# Side-chain swaps in a nanobody designed against an Spx/MgsR regulator

Target, an Spx/MgsR family transcriptional regulator from Bacillota: MLNIYEYPTCSTCRKAKKLLTENNIEATYYNVKEKTPTVDEFKKIIETFDLPLKKLFNTSGLVYKELGLKDKLATLSLDDALKLLHENGMLIKRPLAFDFKNDILLLGYKEEVWEKALL

Starting nanobody, numbered sequentially along the chain: EVQLVESGGGLVQPGRSLTLSCAASGFDISEYVMGWYRQAPGKQRELVAAIGDRYIYYIDSVRGRFTISRDNAKNSIYLQMNSLRPEDTALYYCARSDTGGVKVEDIDYWGQGTQVTVSS

This is the structural model for those sequences.
Amino acid sequence: MLNIYEYPTCSTCRKAKKLLTENNIEATYYNVKEKTPTVDEFKKIIETFDLPLKKLFNTSGLVYKELGLKDKLATLSLDDALKLLHENGMLIKRPLAFDFKNDILLLGYKEEVWEKALL
Amino acid sequence: EVQLVESGGGLVQPGRSLTLSCAASGFDISEYVMGWYRQAPGKQRELVAAIGDRYIYYIDSVRGRFTISRDNAKNSIYLQMNSLRPEDTALYYCARSDTGGVKVEDIDYWGQGTQVTVSS
């Protein structure tokens, strides 16, 4: 149903999980160090929600900075950029929550946004 | 209780070296992105270097001169600072990021800092 990609130490991910559990909202949780969305799932997110590619990236992150993506991202093909996200879970904006059936996409935790979408 | 304790700062002449240490307690540094930040007088705090599982990042002004490292057995990170310049003078902070973000606003715990002064 709702799929949530998270990182266990991430405080915003813990806040999101607390909101969902306190309101009895079922979700499947994935640790981005162990499992990431496929390239095809990322494409579906972008197409379904008309999402700019950059929004999927943790642009303040160590990996984003070291790979030089601020300057490089615009020159990558869509497939190459999504492959980087798939291969580098710490590069993904977290928490990343989506449910295609119910037209839900949530990127990063904002309490008001998550409440409006899920409650 | 999470604590970050920096040491190794001091007064040195230009061109000399210092090694900063940060001992962490209350958490396992291998699970986090860790970093060194600095704040010069009248300036905003800025990233110097960060270290994660597979990646290390340095700002351009220190790349090639500074080396960040971690020792998981001692739960500590280090900053080897070579070829020090007067513009490296600052209060240096050890920092932890729970999200892997390295902007100052992404940091969830800071040490108290250790002063590095580079002066002739």

All structures and effects described here were predicted by a structural model and remain unconfirmed by experiment.

1. Y57R, in CDR2, sharply decreased predicted affinity relative to the starting design. The tyrosine had rested against target L62, K65 and E66, but with arginine the model could not place the nanobody reliably. Arginine probably made a poor substitute for the broad aromatic ring, which can cover a leucine and the nonpolar stems of charged side chains.

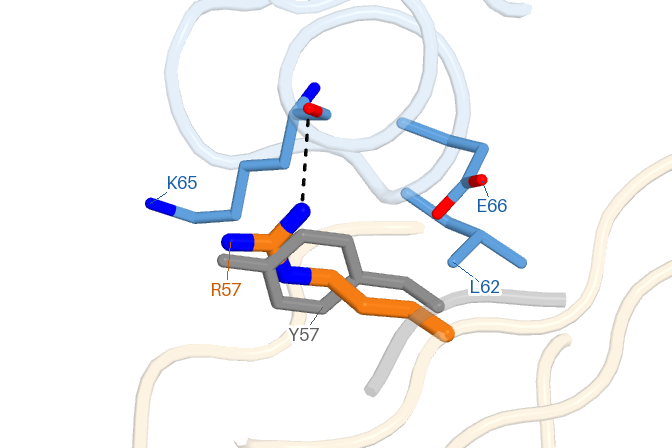
Y57R beside target L62, K65 and E66, with the old side chain gray, the new one orange and target residues blue. These views use one predicted model apiece and draw its polar contacts as dashes; the text counts only contacts that most of the models share.

2. R54E, also in CDR2, came out far behind the starting design in the prediction. The arginine had hydrogen-bonded to target N88, and no dependable binding arrangement emerged with glutamate. The shorter reach, the reversed charge or the loss of a hydrogen-bond donor could each have been responsible.

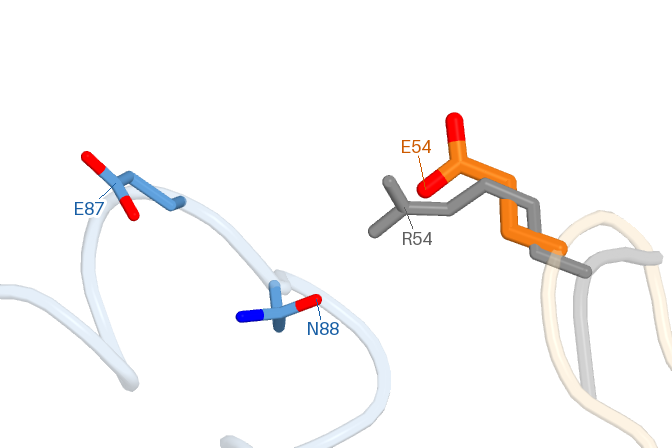
R54E near target E87 and N88.

3. G52S+Y57P, both in CDR2, made the nanobody much less likely to bind, by the model. Binder G52 had only grazed target L62, whereas Y57 had covered target L62, K65 and E66. The variant's position on the target was uncertain. Proline removes the aromatic surface and constrains the backbone, a plausible cause, although its effect could not be separated from the serine's.

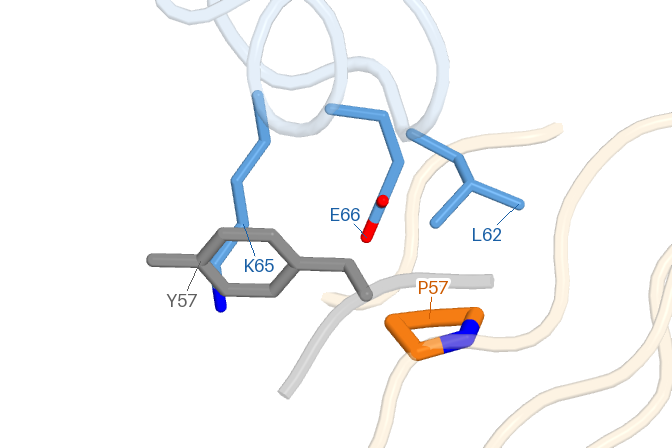
Y57P with target L62, K65 and E66.

4. A50D+Y57R, another CDR2 pair, was predicted to diminish binding greatly. Binder A50 had lain at the edge of target L62, a nonpolar neighbor ill suited to a charged group. No convincing complex formed in the model, but since Y57R alone had done the same, the trial revealed little about the aspartate.

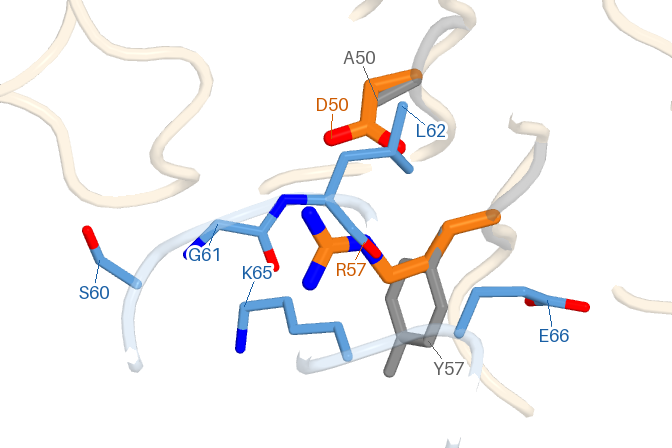
A50D+Y57R overlaid on the earlier design's pose, near target S60, G61, L62, K65 and E66.

5. With D98N+D106I, in CDR3, predicted affinity decreased steeply. Binder D98 had hydrogen-bonded to target S11 and, through its own backbone, to T9, while binder D106 had bonded to target S60. The model found no trustworthy placement for the variant. At least one of these aspartates seemed to matter, and the starting design remained the current lead.

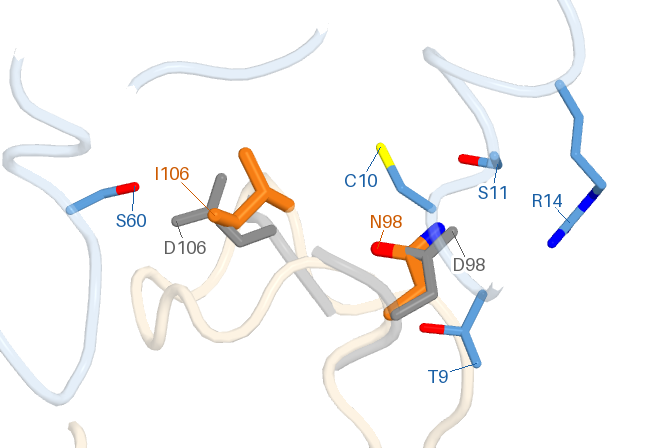
D98N+D106I overlaid on the earlier design's pose, near target T9, C10, S11, R14 and S60.

6. Y55H, in CDR2, came out ahead in the prediction and became the current lead. The tyrosine had lain against target L62, V63, E66 and L67 and hydrogen-bonded to N88. Histidine gave up L67 and N88, kept the remaining packing and formed a hydrogen bond to E66. The backbone of binder I56 also bonded to target E66, while binder Y57 lost touch with it. The smaller polar ring probably let the loop engage this glutamate more effectively.

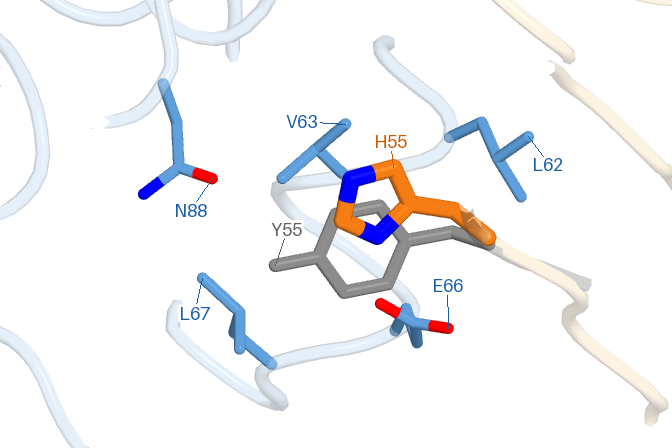
Y55H among target L62, V63, E66, L67 and N88.

7. G101Y, in CDR3, decreased predicted affinity relative to the Y55H design. The glycine had skimmed target N58, S60 and G61. Tyrosine pressed against N58 and S60, but binder D106 lost its hydrogen bond to target S60. The added packing apparently did not repay the cost of fitting a bulky ring into this part of the loop.

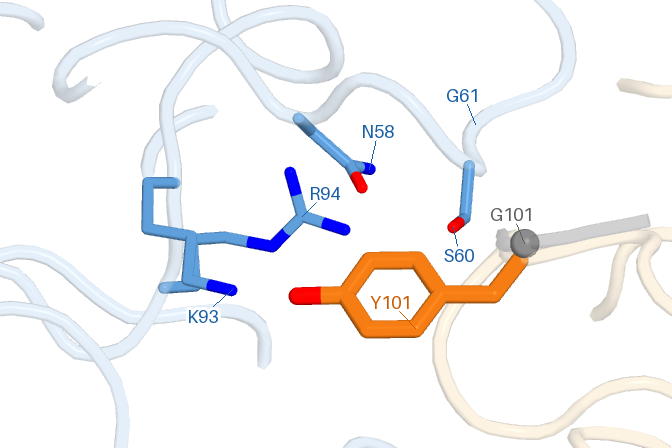
G101Y near target N58, S60, G61, K93 and R94.

8. V33M+G100Q, spanning CDR1 and CDR3, left the design less likely to bind, by the model. Methionine leaned on target L62 as valine had. Glutamine kept glycine's backbone hydrogen bond with L62 and added contact with target M90. These contacts did not explain the decline, and neither swap was carried forward.

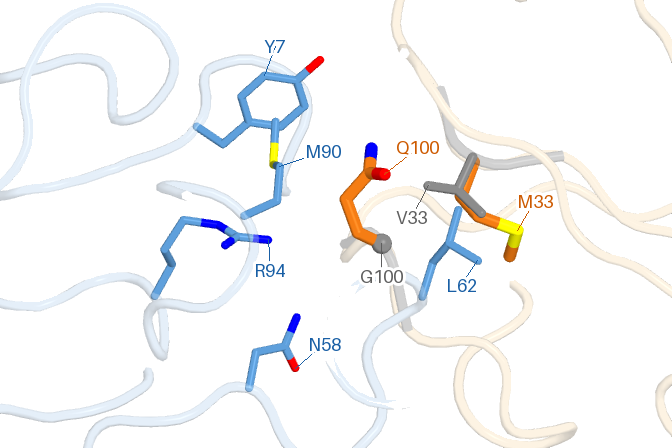
V33M+G100Q with target Y7, N58, L62, M90 and R94.

9. K103D, in CDR3, was predicted to boost binding, and it joined Y55H in the current lead. The lysine had rested against target S60. Aspartate preserved that contact and added a salt bridge to target K65. The likely reason for the gain was charge complementarity, since a positive side chain near a target lysine had become a negative one.

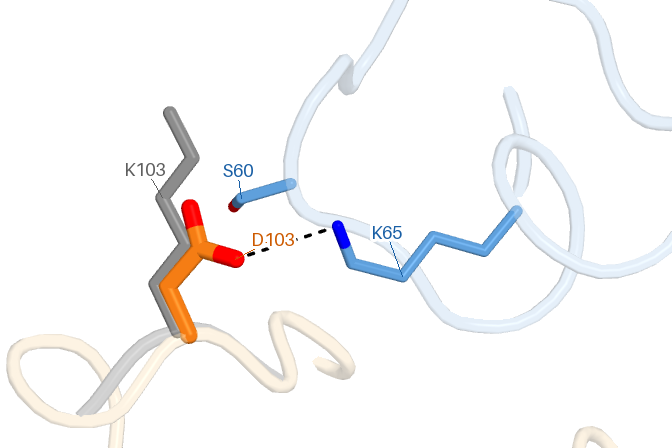
K103D beside target S60 and K65.

10. G52F+G100T, in CDR2 and CDR3, increased predicted affinity, and both swaps entered the current lead. Where G52 had scarcely reached target L62, phenylalanine settled against target Y7, K33 and M90. Position 100 exchanged its backbone hydrogen bond with target L62 for backbone bonds to N58 and S60. Elsewhere, the backbone of binder E31 bonded to target T9, binder D53 regained its original salt bridge to target K33, and binder D98 met target C10. Binder V33, D98 and D106 lost their links to target L62, T9 and S60, respectively. Filling a largely nonpolar space with a ring plausibly helped, but neither swap was tested alone.

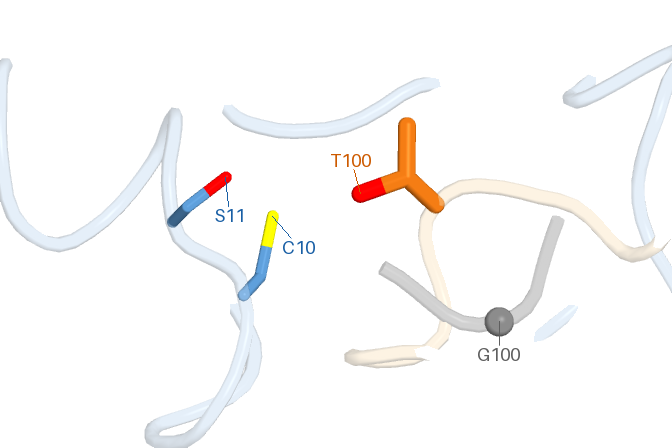
G100T, with the two binders superimposed and target C10 and S11 drawn.

11. D53S, in CDR2, came out behind the current lead in the prediction. The aspartate had formed a salt bridge with target K33, whereas serine held no lasting contact. Among other shifts, binder F52 lost target Y7 and binder T100 picked it up. A short, neutral side chain apparently could not replace the charge pairing.

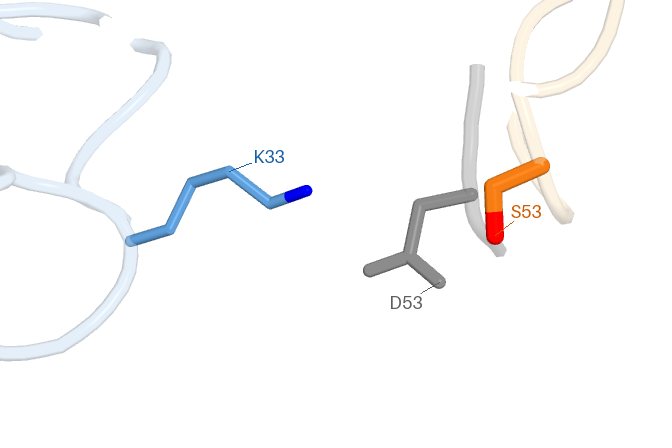
D53S beside target K33.

12. F52L+H55R, both in CDR2, was predicted to diminish binding. Leucine kept target M90 but no longer reached Y7 or K33. Arginine formed a salt bridge with target E66 and a hydrogen bond to N88, yet lost L62, and the backbone of binder I56 released target E66. The new polar contacts seemed not to offset these losses, though either swap could have been to blame.

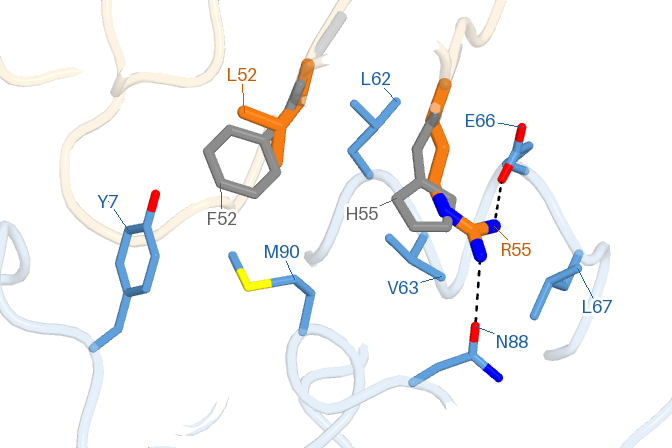
F52L+H55R among target Y7, L62, V63, E66, N88 and M90.

13. T99S, in CDR3, left predicted affinity about unchanged and was not adopted. The threonine had touched target Y7 and M90 and hydrogen-bonded to N58 and R94, largely through its backbone. Serine merely brushed target C10. However, binder T100 gained contact with target M90 and a further bond to N58, so this neighbor may have compensated.

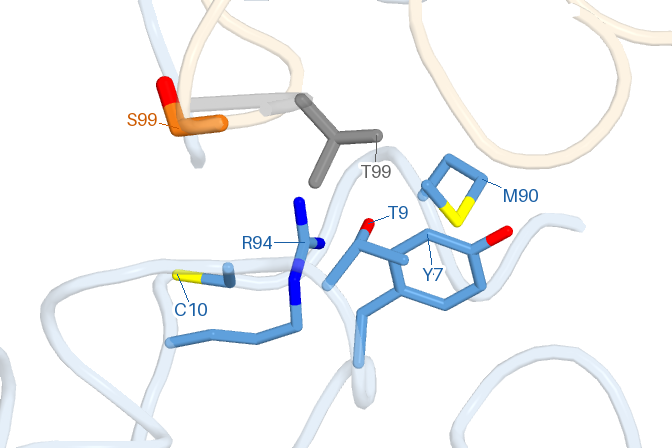
T99S near target Y7, T9, C10, M90 and R94.

14. Y57W, in CDR2, came out roughly level in the prediction, and the current lead kept its tyrosine. Both rings lay against target K65. Binder L47 and A50 gained contact with target K65 and L62, respectively, while binder D103 lost its salt bridge. These changes may have balanced, and the result suggested that position 57 tolerated another large aromatic residue.

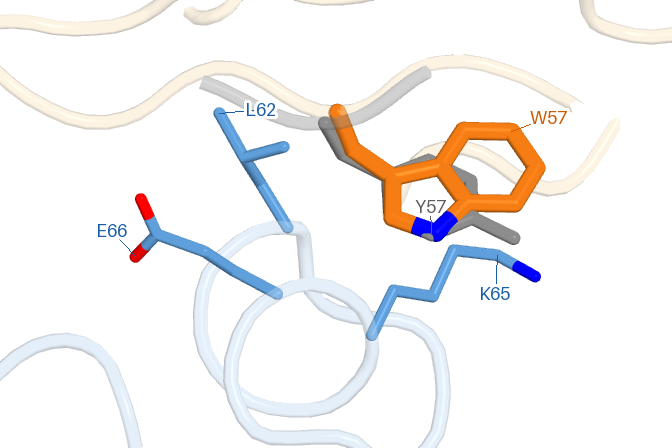
Y57W with target L62, K65 and E66.

15. With D98F, in CDR3, the design was less likely to bind, by the model. The aspartate had touched target C10 and hydrogen-bonded to the backbone and side chain of S11. Phenylalanine lay against S11 but could bond only through its backbone. Binder T99 also lost target Y7, N58 and M90, although binder T100 took up some of this contact. A small hydrogen-bond acceptor probably positioned the loop better.

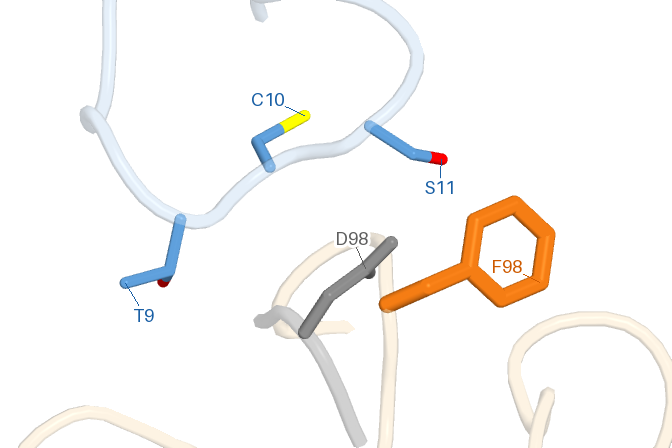
D98F beside target T9, C10 and S11.

16. Y57K+D98T, in CDR2 and CDR3, decreased predicted affinity. The new lysine still rested on target K65. Threonine hydrogen-bonded to target S11 but lost C10 and the side-chain bond to the S11 backbone. Binder T99 shed the same contacts as with D98F, which hinted again that aspartate organized this loop, although losing the ring at position 57 may also have contributed.

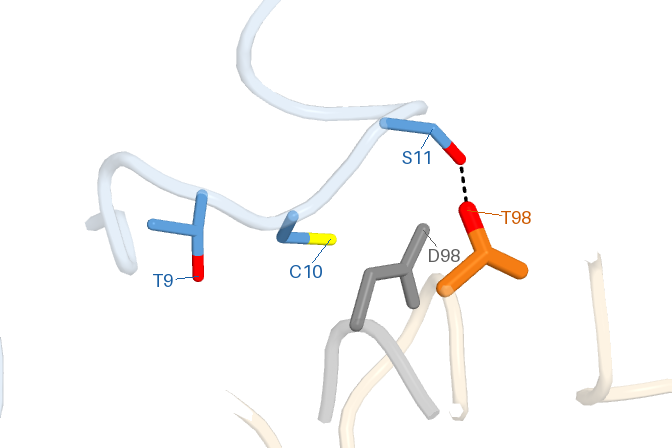
D98T with target T9, C10 and S11.

17. A50D+Y57R, now made in CDR2 of the current lead, came out far behind in the prediction. Binder A50 had been just within reach of target L62, and binder Y57 had lain along target K65. As in trial 4, the model could not settle on a complex, so the swaps adopted since then had not made this pair tolerable.

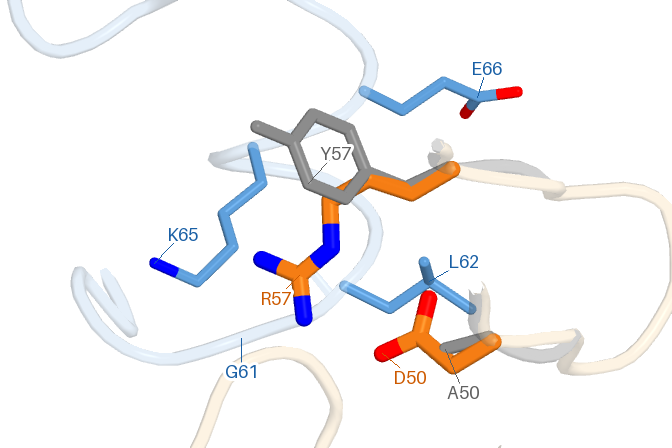
A50D+Y57R overlaid on the earlier design's pose, near target G61, L62, K65 and E66.

18. Y57E+D103A, in CDR2 and CDR3, was predicted to diminish binding severely. Glutamate touched target K65 as tyrosine had, but formed no salt bridge. Alanine gave up the aspartate's bridge to that lysine and made no stable contact, and binder T99 lost its backbone bond to target N58. Removing the ring and the charge partner together probably left target K65 poorly held.

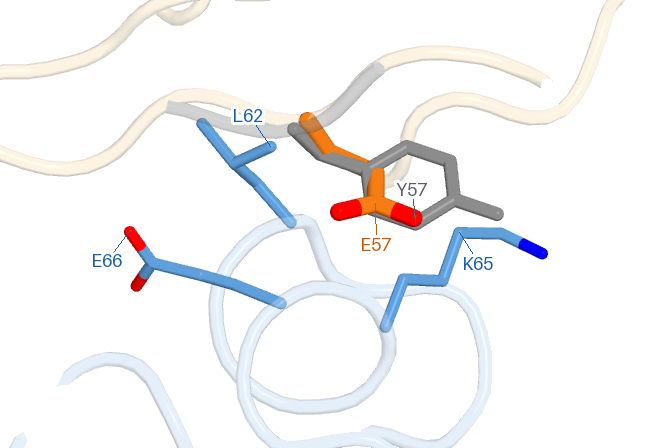
Y57E beside target L62, K65 and E66.

The best design overall was the one reached in trial 10, carrying G52F+Y55H+G100T+K103D. It came out far ahead of the starting nanobody in the prediction, and its interface was modelled with confidence.

Final sequence: EVQLVESGGGLVQPGRSLTLSCAASGFDISEYVMGWYRQAPGKQRELVAAIFDRHIYYIDSVRGRFTISRDNAKNSIYLQMNSLRPEDTALYYCARSDTTGVDVEDIDYWGQGTQVTVSS

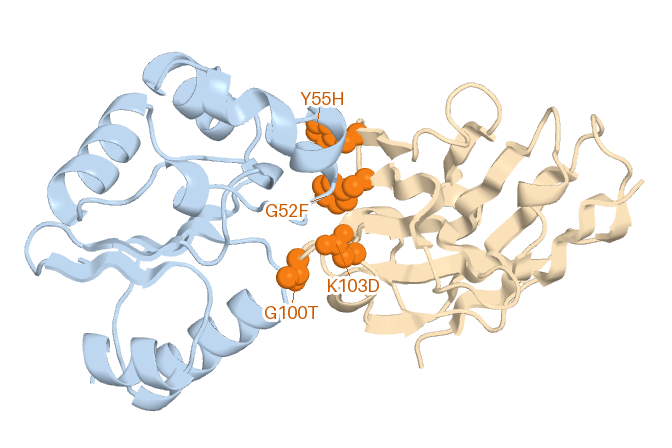
The whole final complex, with the target pale blue, the binder pale orange and side chains that differ from the start as orange spheres.

Against this target, the predictions favored an interface carried by CDR2 and CDR3, supported by CDR1 residues E31 and Y32 at target T9. In CDR2, they preferred an aspartate at 53 to pair with target K33, a compact polar ring at 55 to cover target L62 and V63 while bonding to E66, and a large aromatic residue at 57 against target K65. Phenylalanine at 52 spanned target Y7, K33 and M90, although its benefit was seen only together with threonine at 100.

In CDR3, the predictions favored aspartate at 98 for target C10 and S11, and aspartate at 103 for target K65. Between them, binder T99, T100 and V102 held target N58, S60 and R94 largely through backbone hydrogen bonds, and serine served about as well as threonine at 99.

The predictions argued against arginine at 57, glutamate at 54, serine at 53 and bulky rings at 98 or 101. Every design without an aromatic residue at 57 also fell behind, though most carried a second swap. Added contact was not enough in itself, and the model tended to favor side chains that matched the shape and charge of their neighbors on the target.